# Side chains at the interface of a minibinder and ribosomal protein bL9

Our target was large ribosomal subunit protein bL9, from Lentisphaerota.

The target sequence: MAVELILLEDVKDLGQLGDKVRVAEGYARNYLLPRHLAARATKATLRILEAKKLALQKQAEDRLAVAQAMAEKITQTSVTLTMEATEENKLYGSVGAQQVVDALKEIGIEIERHAVQLAEPIKETGVFNLDIKLHDDVQAVLKLWVVAKKEPGQPAT

The starting minibinder: SNLTRRERRRRARRIRRLGRRVARRVKRELGPGAEVRPQLIIFFGKKEPIGLALAIYADVDEREKRRYMRIIRRVLREFGAPKAEVMILQ

Predicted structure:
Amino acid sequence: MAVELILLEDVKDLGQLGDKVRVAEGYARNYLLPRHLAARATKATLRILEAKKLALQKQAEDRLAVAQAMAEKITQTSVTLTMEATEENKLYGSVGAQQVVDALKEIGIEIERHAVQLAEPIKETGVFNLDIKLHDDVQAVLKLWVVAKKEPGQPAT
Amino acid sequence: SNLTRRERRRRARRIRRLGRRVARRVKRELGPGAEVRPQLIIFFGKKEPIGLALAIYADVDEREKRRYMRIIRRVLREFGAPKAEVMILQ
Repeated sequence: MAVELILLEDVKDLGQLGDKVRVAEGYARNYLLPRHLAARATKATLRILEAKKLALQKQAEDRLAVAQAMAEKITQTSVTLTMEATEENKLYGSVGAQQVVDALKEIGIEIERHAVQLAEPIKETGVFNLDIKLHDDVQAVLKLWVVAKKEPGQPAT
Repeated sequence: SNLTRRERRRRARRIRRLGRRVARRVKRELGPGAEVRPQLIIFFGKKEPIGLALAIYADVDEREKRRYMRIIRRVLREFGAPKAEVMILQ
């Protein structure tokens, strides 16, 4: 005998959050209901779920908007890191994702470390265009100057 | 564009040589109190080094920064690198 349920979460091969499904009674009783993956499709359940779906959609829209605003700010900004380097422009250390995060924080841009798309540490001076992934659908390019520290002045001769 | 690894290295060497020449000329024209360091533009991901940048250390006010920038831009045009990026640092 089949029963009609509404999904409380995405369930592989069955449907998405909020879908109405008809399933075997045993599947409902022994798997979906005990695990809170679905509930009986009542007017009260449907109203609660519709409110939840709207709230989740709003949260997703808000996250997207925040990411877009941050991407715009990053694109309009350049960041300078001053590092110890040889005369051949090789850094004694390196610039990794954390150094980029710290530098952006100093100018009021807070991002997570994994947002910095940097496959290998930077080991030389230069001007670098780094990809910053702020959202699945939002990416920005950060212009990063990695410059050598000022050398001590040499006496005039 | 997608350059081979060898082509990227060759272009980088040419740009570094150009940058050293430009840096010496700019340092001569700006005088003492400026340190000019040529930099290479390097792109991460699928992009390659494609140009020259200069970092200049100078303890100067905004009026002098504008004068320095005019001199640097003139020198860059004379050396065939008018689009090089320039940053003046304190």

None of these binders was made or tested at the bench, so every structure and every effect on binding is a prediction.

## The binder's sheet and the target's W145

The first candidate carried M87->K, on the binder's third strand, where methionine had rested against the target's T80 and W145. For binding to the target, this mutation was predicted to be beneficial, and the candidate became our template, the best design so far and the base for further mutations.

K87 still lay against W145, and elsewhere the binder's K47 gained a salt bridge with the target's E120. Lysine probably suited the site because its hydrocarbon stem can cover an aromatic ring while its charged tip stays hydrated.

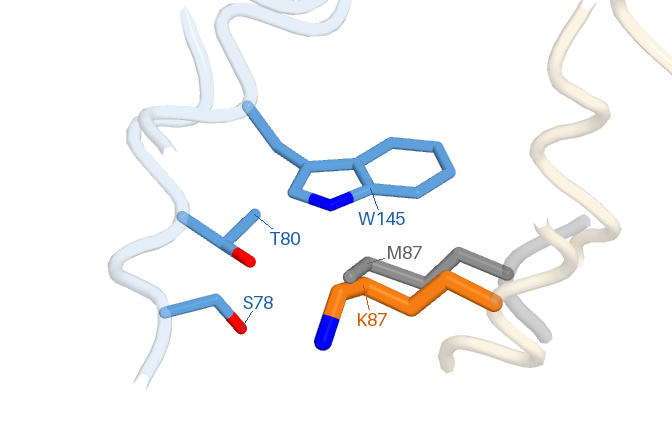
M87->K, with the old side chain in gray, the new one in orange, and the target's S78, T80 and W145 in blue. Throughout, dashed lines are the polar contacts of just the one model drawn; some don't hold up in repeat predictions, and the text doesn't count them.

On the same strand, E85->R replaced a glutamate that had touched the target's W145 and formed a salt bridge with its K143. With this mutation, the complex was expected to form far less readily, and the template stood. The binder could no longer be placed reliably on the target. The likely trouble was charge reversal, which exchanged attraction to K143 for repulsion.

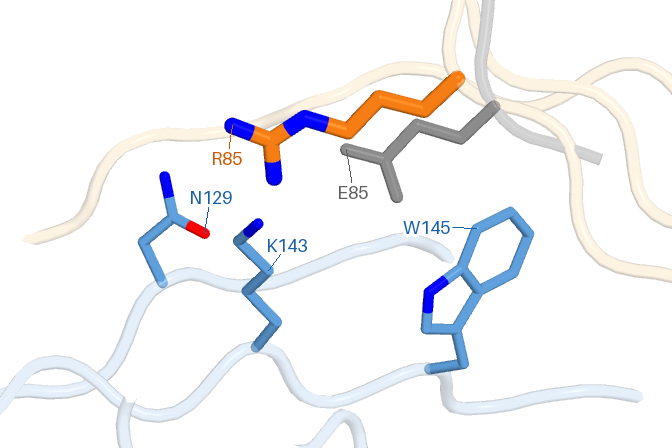
E85->R, with the target's N129, K143 and W145.

Next came A55->R, on the binder's second strand, where alanine had only grazed the target's W145 and V147. Predicted affinity went sharply down, and the mutation was dropped. Again, no dependable bound structure emerged. We could only infer that a long, charged side chain fitted poorly beside those nonpolar residues.

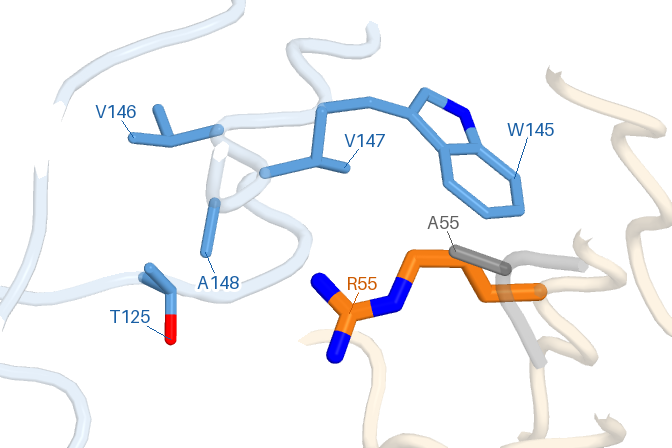
A55->R, with the target's T125 and the stretch from W145 to A148.

## The first strand and the loop beyond it

E35->K reversed a charge on the binder's first strand, where glutamate had made marginal contact with the target's E151. Relative to the template, it seemed to disfavor complex formation in the prediction, and it was set aside.

K35 found no lasting partner. The binder's Q39 also lost its hydrogen bond to the backbone of the target's G126, and the binder's F44 lost its backbone bond to the target's N129. You might have expected lysine to do well near a glutamate, but those losses suggested a shift in how the strand sat.

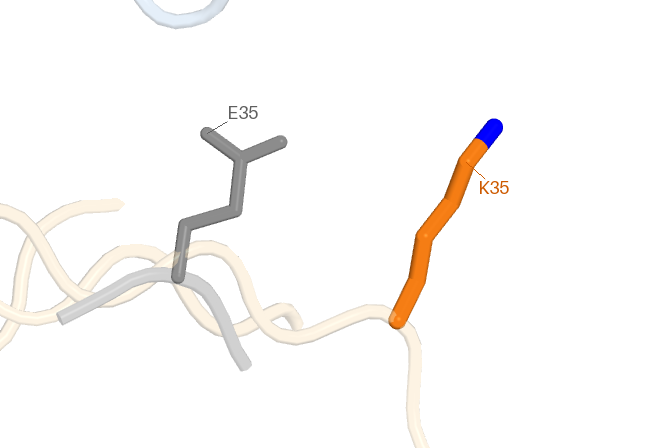
E35->K, with the old binder laid onto the new pose and no target residue near enough to be drawn.

E35->H put histidine in place of that same glutamate, with its faint contact to the target's E151. Introducing it lowered the binder's predicted affinity, so E35 stayed. Like lysine, histidine made no steady contact with the target, and the contacts did not explain the decline.

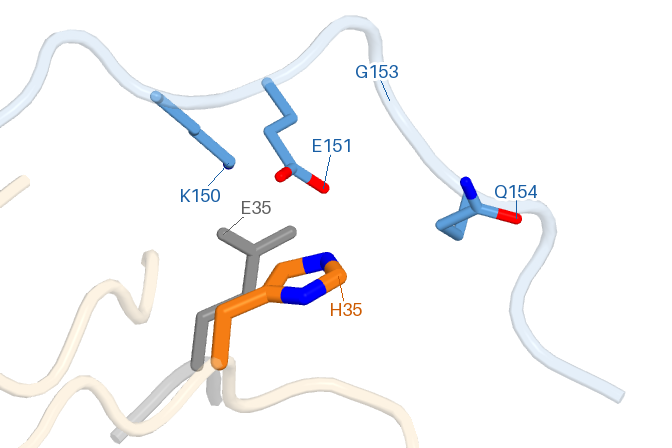
E35->H, with the target's K150, E151, G153 and Q154.

F44->E took us into the loop after the first strand. Phenylalanine had nestled among the target's L118, E120, I122, F128 and L130, with its backbone hydrogen-bonded to that of N129. For binding, the mutation was computed to be strongly detrimental, and it was not kept.

E44 retained that backbone bond, still touched L118 and L130, and added a hydrogen bond to the backbone of the target's A119. But the remaining contacts disappeared, as did the salt bridge from the binder's K47 to the target's E120. A new hydrogen bond apparently could not pay for putting a charge in a largely hydrophobic patch.

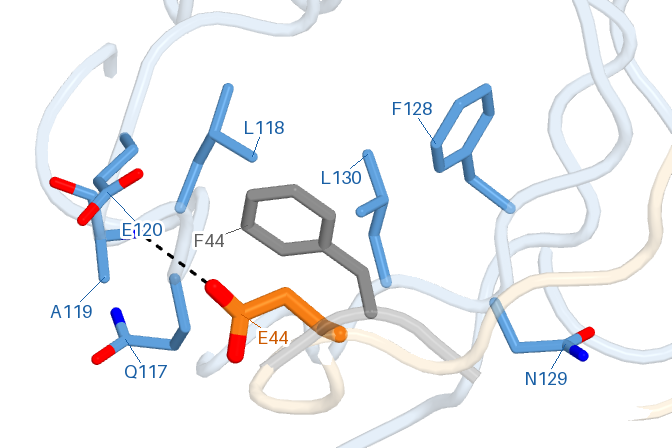
F44->E, with target residues including L118, A119, E120, F128 and L130.

Back on the first strand, Q39->L replaced a glutamine that had hydrogen-bonded to the backbone of the target's G126. With leucine there, the complex was predicted to form more readily, and this candidate became the template, carrying both K87 and L39.

L39 settled against the target's T125, G126, V127 and W145, while the binder's K87 gained a hydrogen bond to the target's S78. Covering this surface with a nonpolar side chain was probably worth more than glutamine's polar contact, for which water could compete.

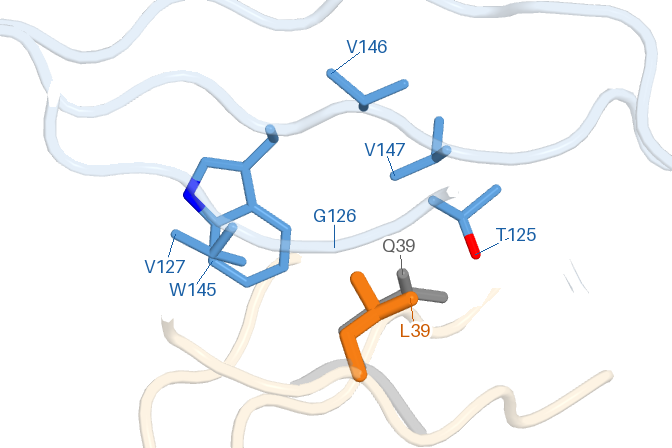
Q39->L, with target residues including T125, G126, V127 and W145.

F44->E then came up on this template. As before, phenylalanine had contacted the target's L118, E120, I122, F128 and L130, and shared a backbone bond with N129. The affinity prediction pointed down, and F44 stayed.

Glutamate again held on to L118, L130 and the backbone bond, but gave up E120, I122 and F128. The penalty was smaller this time, yet both templates suggested that the patch preferred a large hydrophobic ring to an acid.

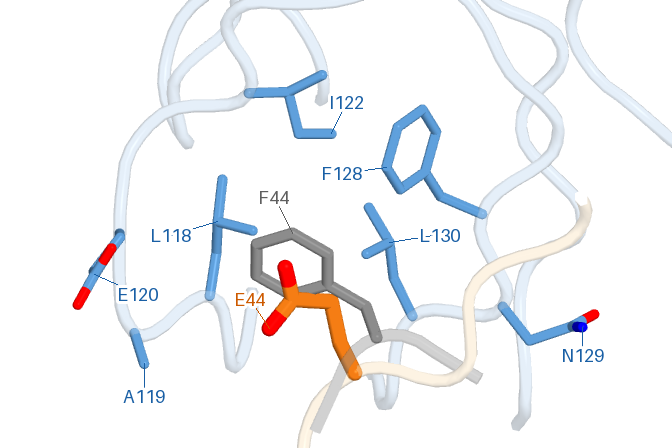
F44->E on the template containing L39, with target residues including L118, I122, F128 and L130.

L40->Y changed a first-strand residue whose link to the target had been a hydrogen bond between its backbone and that of V127. Compared with the template, the mutation was predicted to disfavor complex formation heavily, and it was discarded.

Y40 kept the bond, and the losses appeared elsewhere. The binder's F44 lost its contact with the target's F128 and its backbone bond to N129, and the binder's K87 let go of the target's S78. Perhaps the bulkier ring disturbed the binder's own packing, and so the alignment of its strands with the target.

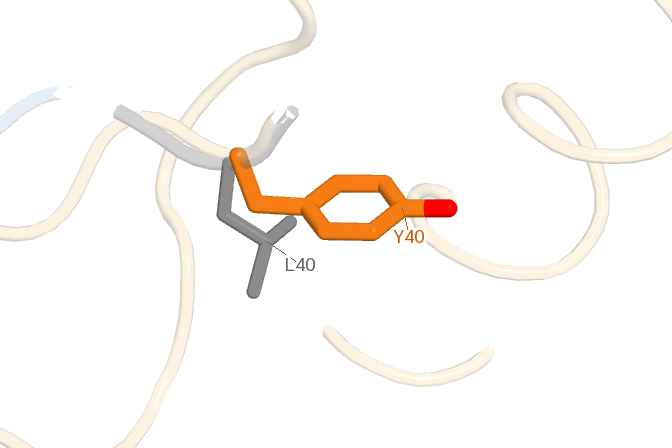
L40->Y, with no target residue near enough to be drawn.

Farther along the strand, F43->D removed a ring that had leaned on the target's N129. Introducing aspartate raised the modelled affinity, and D43 joined K87 and L39 in the template.

D43 only brushed N129, so the contacts offered no clear explanation. One possibility was that this position faced a polar, exposed environment, where a small charged group would be more comfortable than a greasy ring. Notice that exchanging phenylalanine for an acid had opposite predicted effects at neighboring positions.

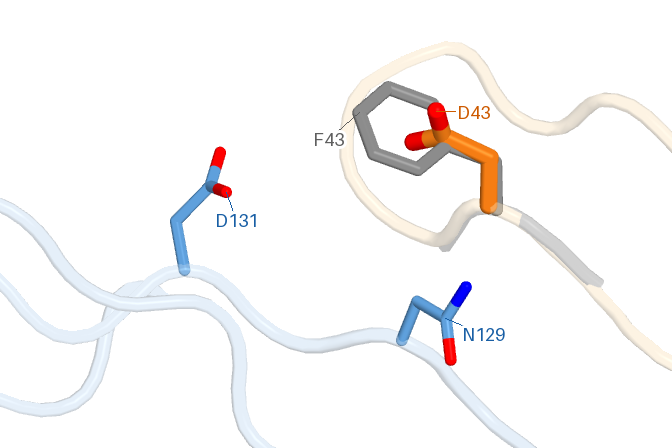
F43->D, with the target's N129 and D131.

## Contacts across the three strands

On the binder's third strand, L89->R replaced a leucine that had sat against the target's V147. For binding to the target, this was predicted to be severely detrimental, and leucine was retained.

R89 left V147, lying against the target's T80 and hydrogen-bonding to its T82 instead. As at binder position 44, a new polar bond seemed a poor substitute for an established hydrophobic contact.

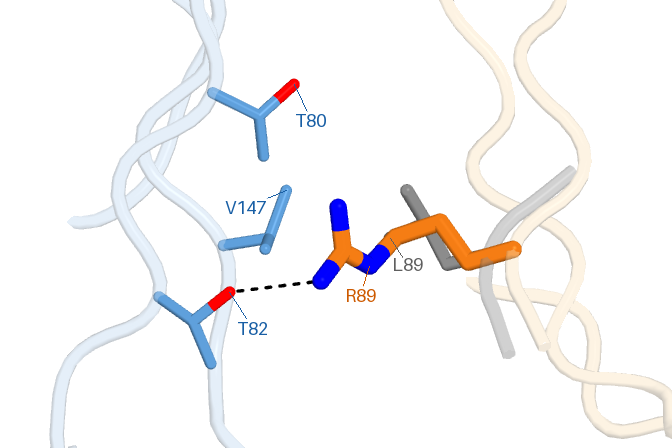
L89->R, with the target's T80, T82 and V147.

I42->V shortened a first-strand side chain. Isoleucine had touched the target's F128, while its backbone paired with those of V127 and N129. With valine, the complex was expected to form about as readily, and the template did not change. V42 preserved all these contacts, presumably because both residues are branched, hydrophobic and well suited to a strand.

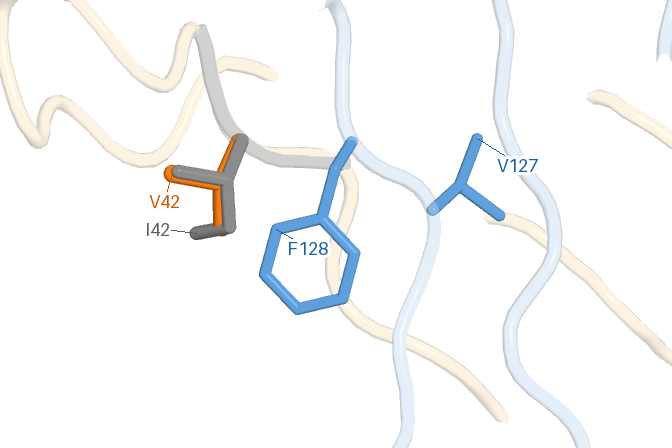
I42->V, with the target's V127 and F128.

E85->D brought us back to the third-strand glutamate that had contacted the target's W145 and made a salt bridge with its K143. Predicted affinity stayed essentially flat, and E85 remained. Aspartate touched the same residues and kept the salt bridge. Set beside the arginine candidate, this suggested that negative charge mattered more here than exact reach.

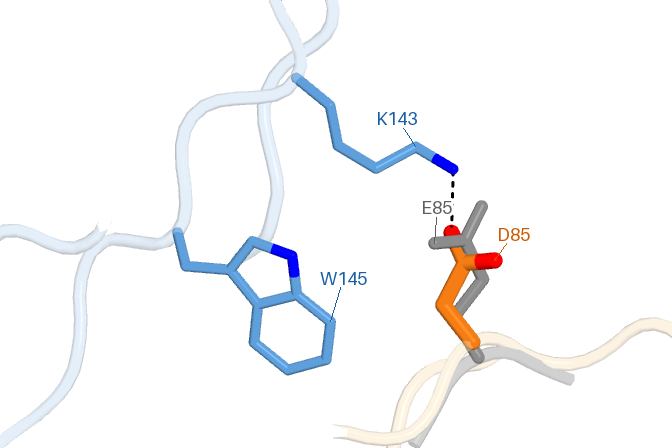
E85->D, with the target's K143 and W145.

On the second strand, A55->T enlarged the alanine that had scarcely reached the target's W145 and V147. Relative to the template, it seemed to leave modelled complex formation about the same, and it was not carried forward.

T55 made fuller contact with W145, but the binder's L39 lost touch with the target's V127, and the binder's K87 lost its bond to the target's S78. Those changes may have cancelled out. The site apparently had room for threonine, though not for arginine.

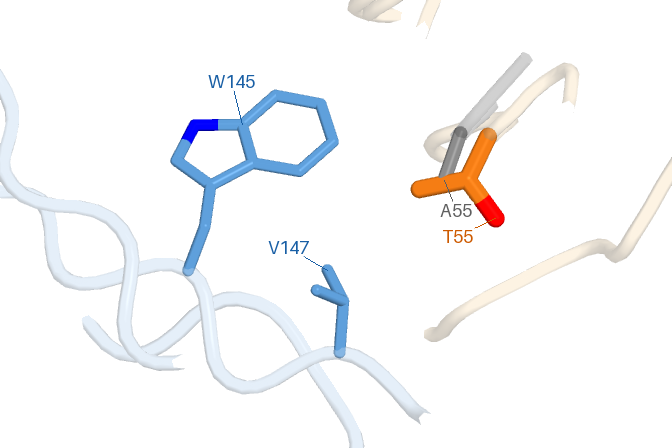
A55->T, with the target's W145 and V147.

E35->H returned on the current template, where the first-strand glutamate had lightly contacted the target's K150. Introducing histidine kept predicted affinity roughly where it was, and the template stood. H35 again had no stable partner on the target. The mutation had been unfavorable earlier, so its effect seemed to depend on the rest of the binder, in a way the contacts did not reveal.

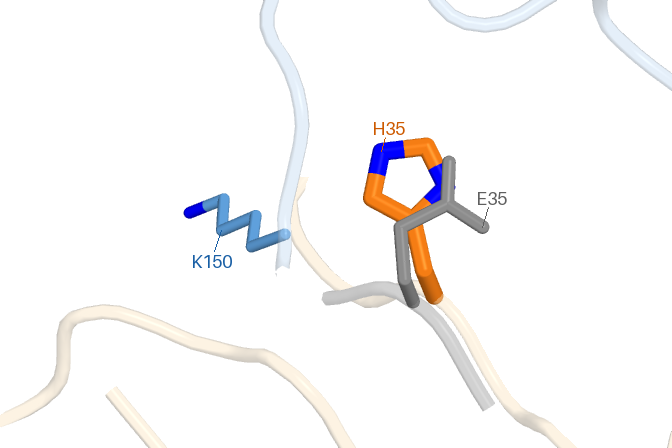
E35->H on the template containing L39 and D43, with the target's K150.

## The interface as a whole

The best design combined M87->K, Q39->L and F43->D. Its interface was modelled with confidence, and it was predicted to bind far better than the starting minibinder.

Its sequence: SNLTRRERRRRARRIRRLGRRVARRVKRELGPGAEVRPLLIIDFGKKEPIGLALAIYADVDEREKRRYMRIIRRVLREFGAPKAEVKILQ

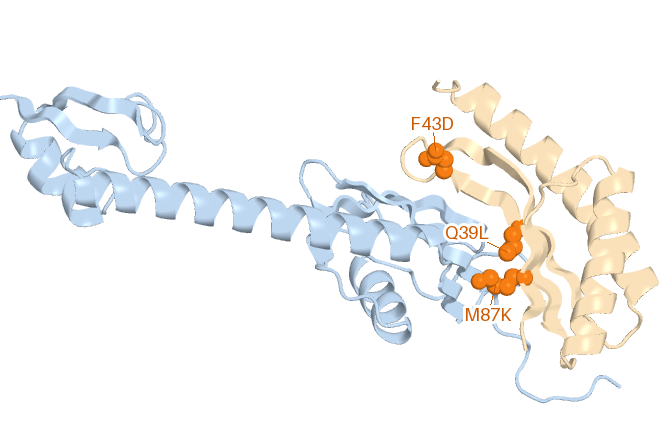
The whole final complex, with the target in pale blue, the binder in pale orange, and the mutated side chains L39, D43 and K87 as orange spheres.

So what did this target want from a binder? The predictions favored backbone pairing of binder positions 40, 42 and 44 with the target's V127 and N129, surrounded by hydrophobic contacts. The binder's F44 covered the target's L118, I122, F128 and L130, its L39 reached the target's V127 and W145, and its L89 met the target's V147. Isoleucine or valine served at position 42. The binder's I41, A53 and Y57 also made contacts, but were never varied.

Among the binder's polar residues, the predictions favored an acid at 85, facing the target's K143, and aspartate over phenylalanine at 43. They also favored lysine at 87, which in the best design lay along the target's W145 and hydrogen-bonded to its S78 and T80. The binder's K47 added a salt bridge to the target's E120.

They argued for keeping binder position 55 small, and offered no reason to replace E35. The choices to avoid were arginine at 55, 85 or 89, tyrosine at 40, and glutamate at 44, even where the new side chain offered a hydrogen bond in return.